Sequence changes in a nanobody designed against an IrrE N-terminal-like domain-containing protein

The target was an IrrE N-terminal-like domain-containing protein from Burkholderiales.

Target sequence: MLKLELIELADLVHPEQLVDAIIQQNPGIELPIPIEELARLAGITKIEPLESVGFEGTLIANAEKSAGAIFYSSRSPRPRQRFTIGHELGHFLLPWHRQTTFNCTAEDIGSRANKDWEIQANQFAAELLIPQKLLKPRLHKFQDPELDHVLTLAEEFGTSVTMTAHRLAEQSDYPCAFVFSKDNQVRYSVKSAHFAEQLCVWKGNSLPAGSPSRQQTSSHDEWHELDSTWWLKERRGGEFPEMVYEQTLCQEDGYKITLLAYE

Starting nanobody, numbered sequentially along the chain: QGQLVESGGGLVQPGGSLRLSCADAGSGFSSSTLAWYRQAPGKERELVARIYPNSRAKYADFVKGRFTISRDNAKSTLYLQMNSLKPEDTAMYYCARFVLSGPDGYLYWGQGTRVTVSA

Predicted starting complex, target first:
Amino acid sequence: MLKLELIELADLVHPEQLVDAIIQQNPGIELPIPIEELARLAGITKIEPLESVGFEGTLIANAEKSAGAIFYSSRSPRPRQRFTIGHELGHFLLPWHRQTTFNCTAEDIGSRANKDWEIQANQFAAELLIPQKLLKPRLHKFQDPELDHVLTLAEEFGTSVTMTAHRLAEQSDYPCAFVFSKDNQVRYSVKSAHFAEQLCVWKGNSLPAGSPSRQQTSSHDEWHELDSTWWLKERRGGEFPEMVYEQTLCQEDGYKITLLAYE
Amino acid sequence: QGQLVESGGGLVQPGGSLRLSCADAGSGFSSSTLAWYRQAPGKERELVARIYPNSRAKYADFVKGRFTISRDNAKSTLYLQMNSLKPEDTAMYYCARFVLSGPDGYLYWGQGTRVTVSA
Repeated sequence: MLKLELIELADLVHPEQLVDAIIQQNPGIELPIPIEELARLAGITKIEPLESVGFEGTLIANAEKSAGAIFYSSRSPRPRQRFTIGHELGHFLLPWHRQTTFNCTAEDIGSRANKDWEIQANQFAAELLIPQKLLKPRLHKFQDPELDHVLTLAEEFGTSVTMTAHRLAEQSDYPCAFVFSKDNQVRYSVKSAHFAEQLCVWKGNSLPAGSPSRQQTSSHDEWHELDSTWWLKERRGGEFPEMVYEQTLCQEDGYKITLLAYE
Repeated sequence: QGQLVESGGGLVQPGGSLRLSCADAGSGFSSSTLAWYRQAPGKERELVARIYPNSRAKYADFVKGRFTISRDNAKSTLYLQMNSLKPEDTAMYYCARFVLSGPDGYLYWGQGTRVTVSA
């Protein structure tokens, strides 16, 4: 049975601390995280889909934040709906989010957010849906990252592939990076703390010429071993890796995710 | 979501065989990773087998050797051949495909087909 002791949460201003407290109150919590039940325990009395709205998500709350309603786009896939609910719950629980109405666009709910409170709500949602305390043991079992791990975690946590890759990179003890691209052009990348090397491609650059990551079709279970200078800025030193290993997951509409690793 | 349709489930005696099919009406079948999952009453959903665009496969430890996952890209159909069925294989079987539209990538499910293994 889920529990939420709101008094113990009231002074937690950082998304990670707030999530940690929620998970500590529920040590037997099952996956995927029951986001609607948690929202109801927090005082959200209505959680409903809406069609054809101009916003991806909306929170309407009373001034005391003792009761509120969350609305989300009925058009979004279920993991996106769950993230949206978590995002609005973040607005409801984080002390500095004092507005009685939050109307959040698709850009606000995601990696393109540029307002501080939207960024905090996104962090809350990401950490609540894939909590560190539940993620770390799975990463320990997996050891060196591979794209199958991202797919397995996405299924288990009920989250998108992209969000899951971000969380994996944030928490991995191994040097790994994910490069996100469209039409063979880099959109952005994320690196684990242990991926110390600099990439030689960044936003707007083409994926390396001749790299398997450029192929229109790819089987993401295949590892390709490449000279590291295809992906990494060369430097002098005995620890500069000679080889880099890549896997690529092809998505629709020219989107791809490339995992890079080295030893 | 309603584009994956499983069939082929039914009642079978222990030791019997069934072949499950999953028809995919959507685009991008040949480039997708596909899987079969199962869920027994009161249990969590679990991976049975995964098949990649290059047709290589991975199996869960409990089904290796008895089940074979395969795909027919021309017909946009995923298969699971299940042999030597045991009562513990009784479950709802779901096909799954990562629907990789847009930048985020999502797992997409069929509605399932029931397999019952009993004397």

All structures and effects of sequence changes were inferred from computational predictions, and none was measured.

The first mutant combined Y52Q and P53N in CDR2 with G102T in CDR3, and ranked far lower than its parent, the starting design. Binder Tyr52 had hydrogen-bonded to target Asp148 and rested against His220 and Asp221, while binder Pro53 lay against target Ser219. Binder Gly102 had only grazed the surface. The mutant could not be placed reliably, and the loss could not be assigned to any one replacement.

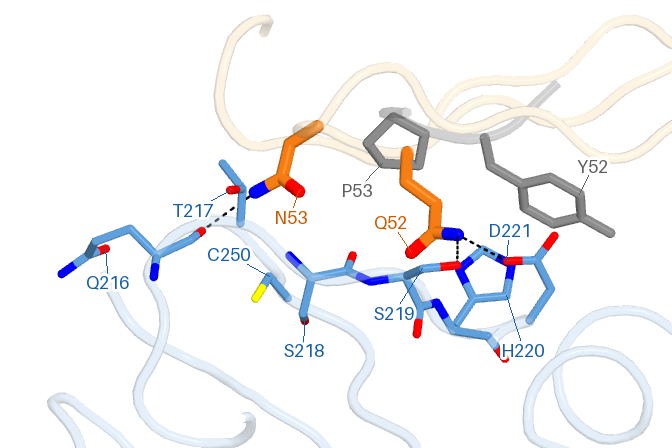
Y52Q and P53N near target Ser219, His220 and Asp221, with old side chains gray, new ones orange and target residues blue. The close-ups each come from a single predicted structure, whose polar contacts are dashed; the description keeps to bonds found in a majority of the models.

With N54S in CDR2, computed binding went up, and the mutant became the parent. The asparagine had hydrogen-bonded to target Ser219, Asp221 and Glu222. Serine bonded to Asp221 through both side chain and backbone, and made a main-chain hydrogen bond with target Ser218. The shorter side chain may have let CDR2 fit this target loop more closely. Binder Arg50 and Tyr52 also reached target Leu151, although binder Thr33 lost target His220.

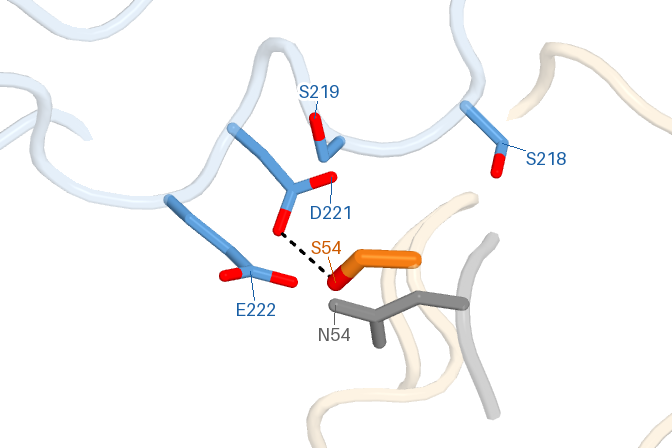
N54S beside target Ser218, Ser219, Asp221 and Glu222.

G102Y in CDR3 ranked lower and was discarded. The glycine backbone had hydrogen-bonded to target Asp253, whereas tyrosine bonded to target Arg112 and leaned on Arg187 and Tyr255. Binder Pro103 lost its own contact with Tyr255, and binder Asp104 rearranged its contacts, suggesting that the bulky ring was accommodated at its neighbours' expense.

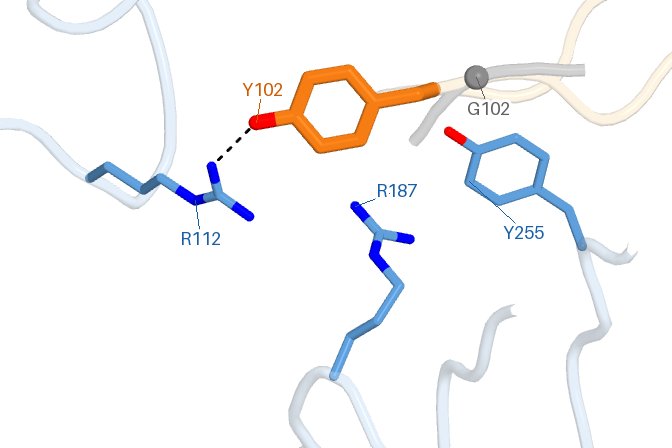
G102Y with target Arg112, Arg187 and Tyr255.

V99N in CDR3 left computed binding about the same, and the parent was retained. Valine had only brushed target Gln251, and asparagine found no stable partner, consistent with a side chain that contributed little to the interface.

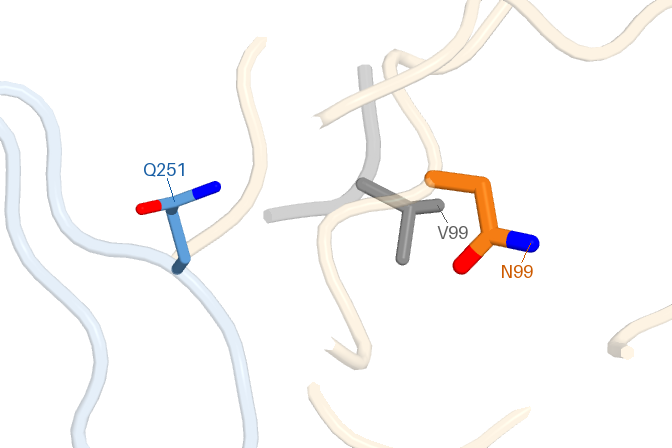
V99N and target Gln251.

A mutant carrying T33I in CDR1 with R56S and K58R in CDR2 was far less likely to bind, by the model. In the parent, Thr33 touched target Leu151, while Arg56 and Lys58 formed salt bridges with target Asp221 and Glu146, respectively. No dependable complex emerged for the mutant. Removing a positive charge beside this acidic patch was a plausible cause, but the combination did not isolate it.

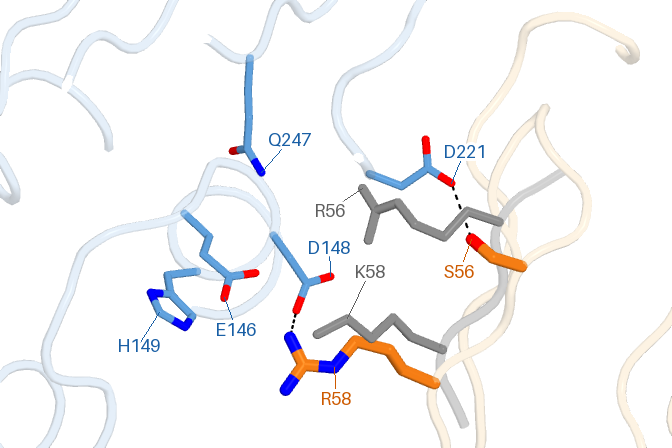
K58R and R56S near target Glu146, Asp148 and Asp221.

F98W in CDR3 ranked higher and was carried forward with N54S. The phenylalanine ring had lain against target Leu151, and tryptophan extended that contact to Ala154, Glu155 and Val161. The larger ring probably covered this mostly nonpolar helical surface more completely. Further along the loop, binder Leu100 and Ser101 gained hydrogen bonds to target Glu252, while binder Asp104 lost backbone bonds to target Val161 and Thr162 and gained a bond to Ser160.

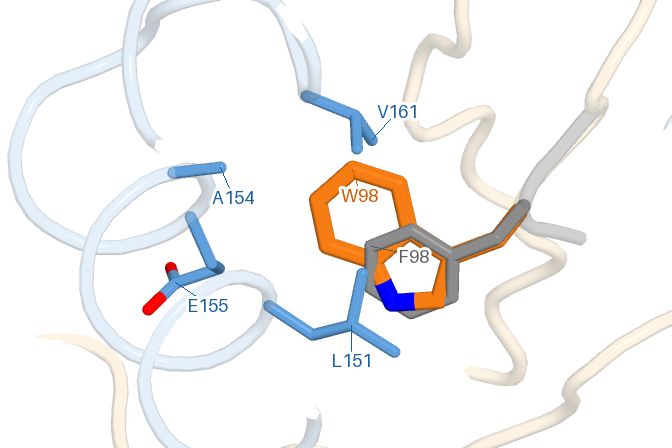
F98W with target Leu151, Ala154, Glu155 and Val161.

When K58R in CDR2 was combined with W98Y and L100A in CDR3, computed binding fell steeply. Binder Arg58 kept the salt bridge to target Glu146 and added another to Asp148. However, binder Tyr98 reached only target Leu151, and binder Ala100 kept target Gln251 but lost Leu249 and Glu252. Reduced nonpolar contact in CDR3 was a likely explanation, although the replacements were not separated.

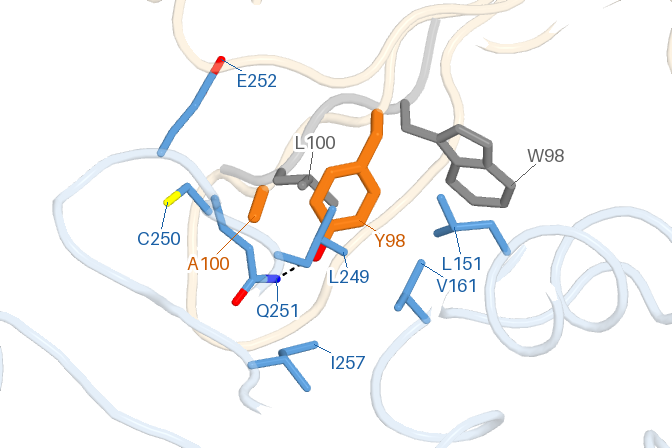
W98Y and L100A near target Leu151, Val161, Leu249 and Gln251.

S31R in CDR1 ranked below the parent. Serine had made only glancing contact with target Cys250. Arginine formed a salt bridge with target Glu252, which lost its hydrogen bond to binder Ser101. This exchange did not clearly explain the decline, but it showed that a new charge pair need not improve a design.

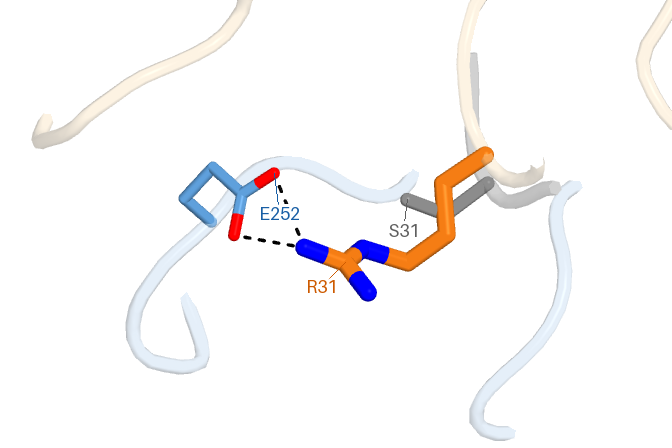
S31R and target Glu252.

Together, S54P in CDR2 and D104K and Y106R in CDR3 made binding far less likely, by the model. Binder Ser54 had hydrogen-bonded to target Ser218 and Asp221, and the side chain of binder Asp104 to target Ser160, Val161 and Thr162. Binder Tyr106 had nestled against target Pro77, Pro79, Arg80 and Ser160. The mutant's position was uncertain, and any of its changes could have contributed: proline removed hydrogen-bond donors, lysine reversed a charge, and arginine replaced a ring suited to lying against prolines.

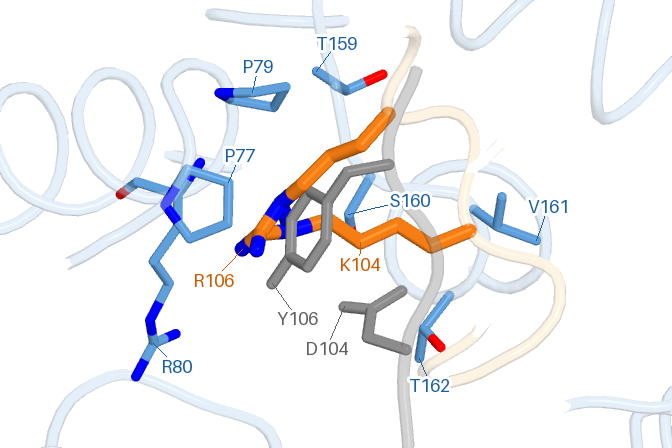
D104K and Y106R laid onto the parent's pose, near target Pro77, Pro79, Arg80, Ser160 and Thr162.

R50I in CDR2 ranked far lower. Arginine had formed a salt bridge with target Asp148, hydrogen-bonded to its backbone and to Thr152, and touched Leu151. The model found no reliable placement for the mutant, presumably because a short, nonpolar side chain could supply none of those polar interactions.

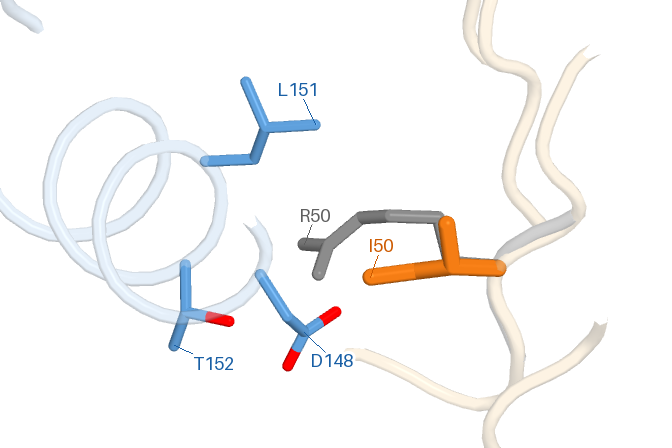
R50I laid onto the parent's pose, with target Asp148, Leu151 and Thr152.

R56S, tested alone in CDR2, sent computed binding sharply down. Serine still hydrogen-bonded to target Asp221, but the salt bridge was gone, and binder Arg50 lost its bond to target Thr152. This acidic site appeared to need the charge and reach of arginine.

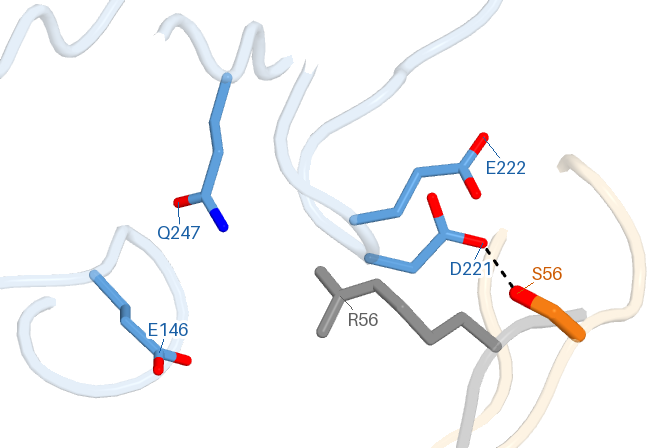
R56S near target Glu146, Asp221 and Glu222.

The CDR3 mutant D104F ranked far below the parent. Aspartate had hydrogen-bonded to the side chains of target Ser160 and Thr162 and the backbone of Val161 and Thr162. Phenylalanine retained only a backbone bond to target Gln251. Because Val161 and Thr162 began a helix, the carboxylate had probably capped exposed backbone NH groups, which neither phenylalanine nor the earlier lysine could do.

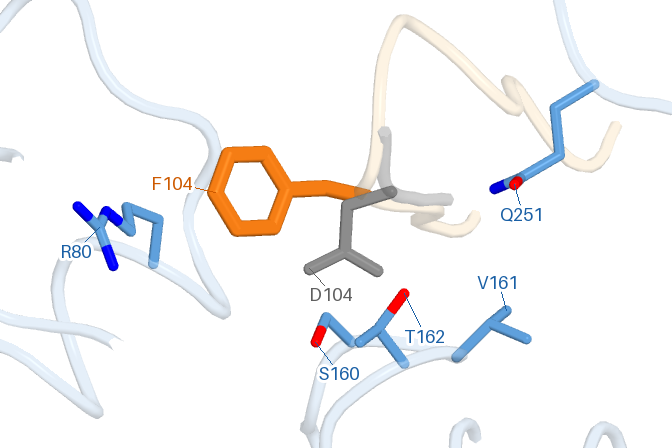
D104F with target Ser160, Val161, Thr162 and Gln251.

The combination of S31T in CDR1 with L100R and G105L in CDR3 was more likely to bind, by the model, and became the parent. Binder Arg100 gave up the leucine's contacts with target Leu249 and Gln251, instead forming a salt bridge with Asp253, bonding to the Glu252 backbone and lying along Tyr255. Binder Leu105 kept the glycine's main-chain bond with target Val161 and added side-chain contact with Val161, Leu249 and Gln251. Binder Thr31 remained peripheral. Leu105 may have taken over the vacated surface while Arg100 engaged the acidic loop, but no replacement could be credited individually.

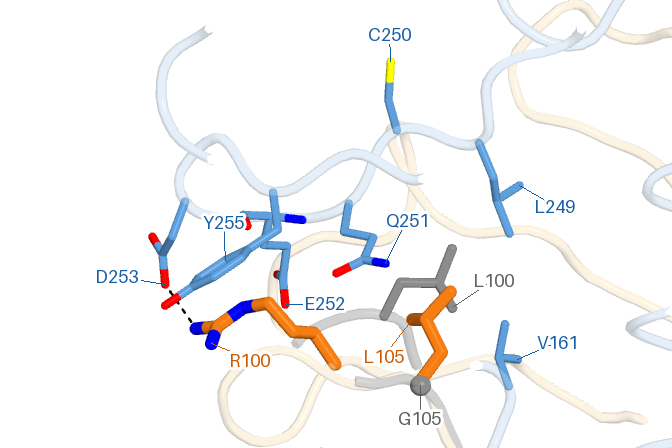
L100R and G105L with target Val161, Leu249, Gln251, Glu252, Asp253 and Tyr255.

After W98H in CDR3, computed binding dropped greatly. Tryptophan had covered target Leu151, Ala154 and Val161, whereas the histidine mutant had no well-defined binding position. A smaller, more polar ring was probably a poor match for this patch, in keeping with the preference for tryptophan over phenylalanine.

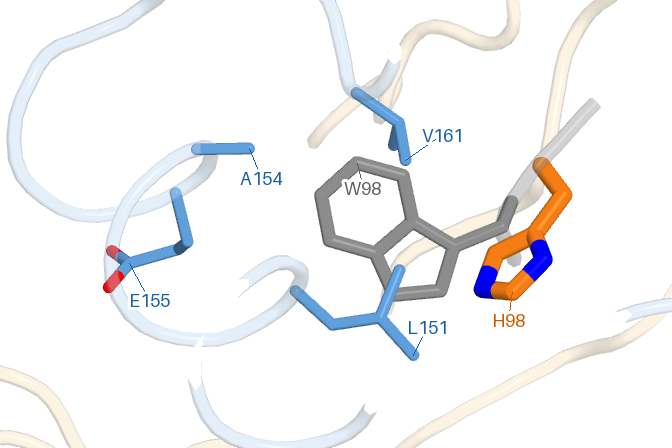
W98H near target Leu151, Ala154, Glu155 and Val161.

The best design overall carried S31T, N54S, F98W, L100R and G105L. It ranked far higher than the starting nanobody, and its interface was predicted with confidence.

Final sequence: QGQLVESGGGLVQPGGSLRLSCADAGSGFSTSTLAWYRQAPGKERELVARIYPSSRAKYADFVKGRFTISRDNAKSTLYLQMNSLKPEDTAMYYCARWVRSGPDLYLYWGQGTRVTVSA

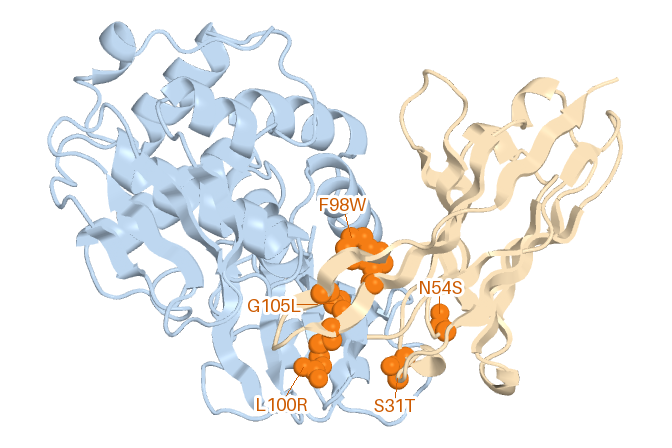
The whole final complex, with the target pale blue, the binder pale orange and side chains that differ from the start as orange spheres.

In CDR2, the predictions favored long, positively charged side chains facing target Asp148 and Asp221, with binder Arg50 and Arg56 each supported by a single replacement. Beside them, a small serine was preferred to asparagine at position 54. In CDR3, they favored a large aromatic ring at 98 over target Leu151, Ala154 and Val161, and aspartate at 104 to accept hydrogen bonds from target Ser160 to Thr162. Binder Arg100 near target Asp253 and binder Leu105 against target Val161 and Leu249 were favored as part of a combination. Binder Tyr52 and Tyr106 made broad contacts but were changed only alongside other residues. The changes to avoid in the binder, by these predictions, were loss of charge at 50 or 56, a smaller or more polar ring at 98, a bulky aromatic at 102 or 104, and arginine at 31.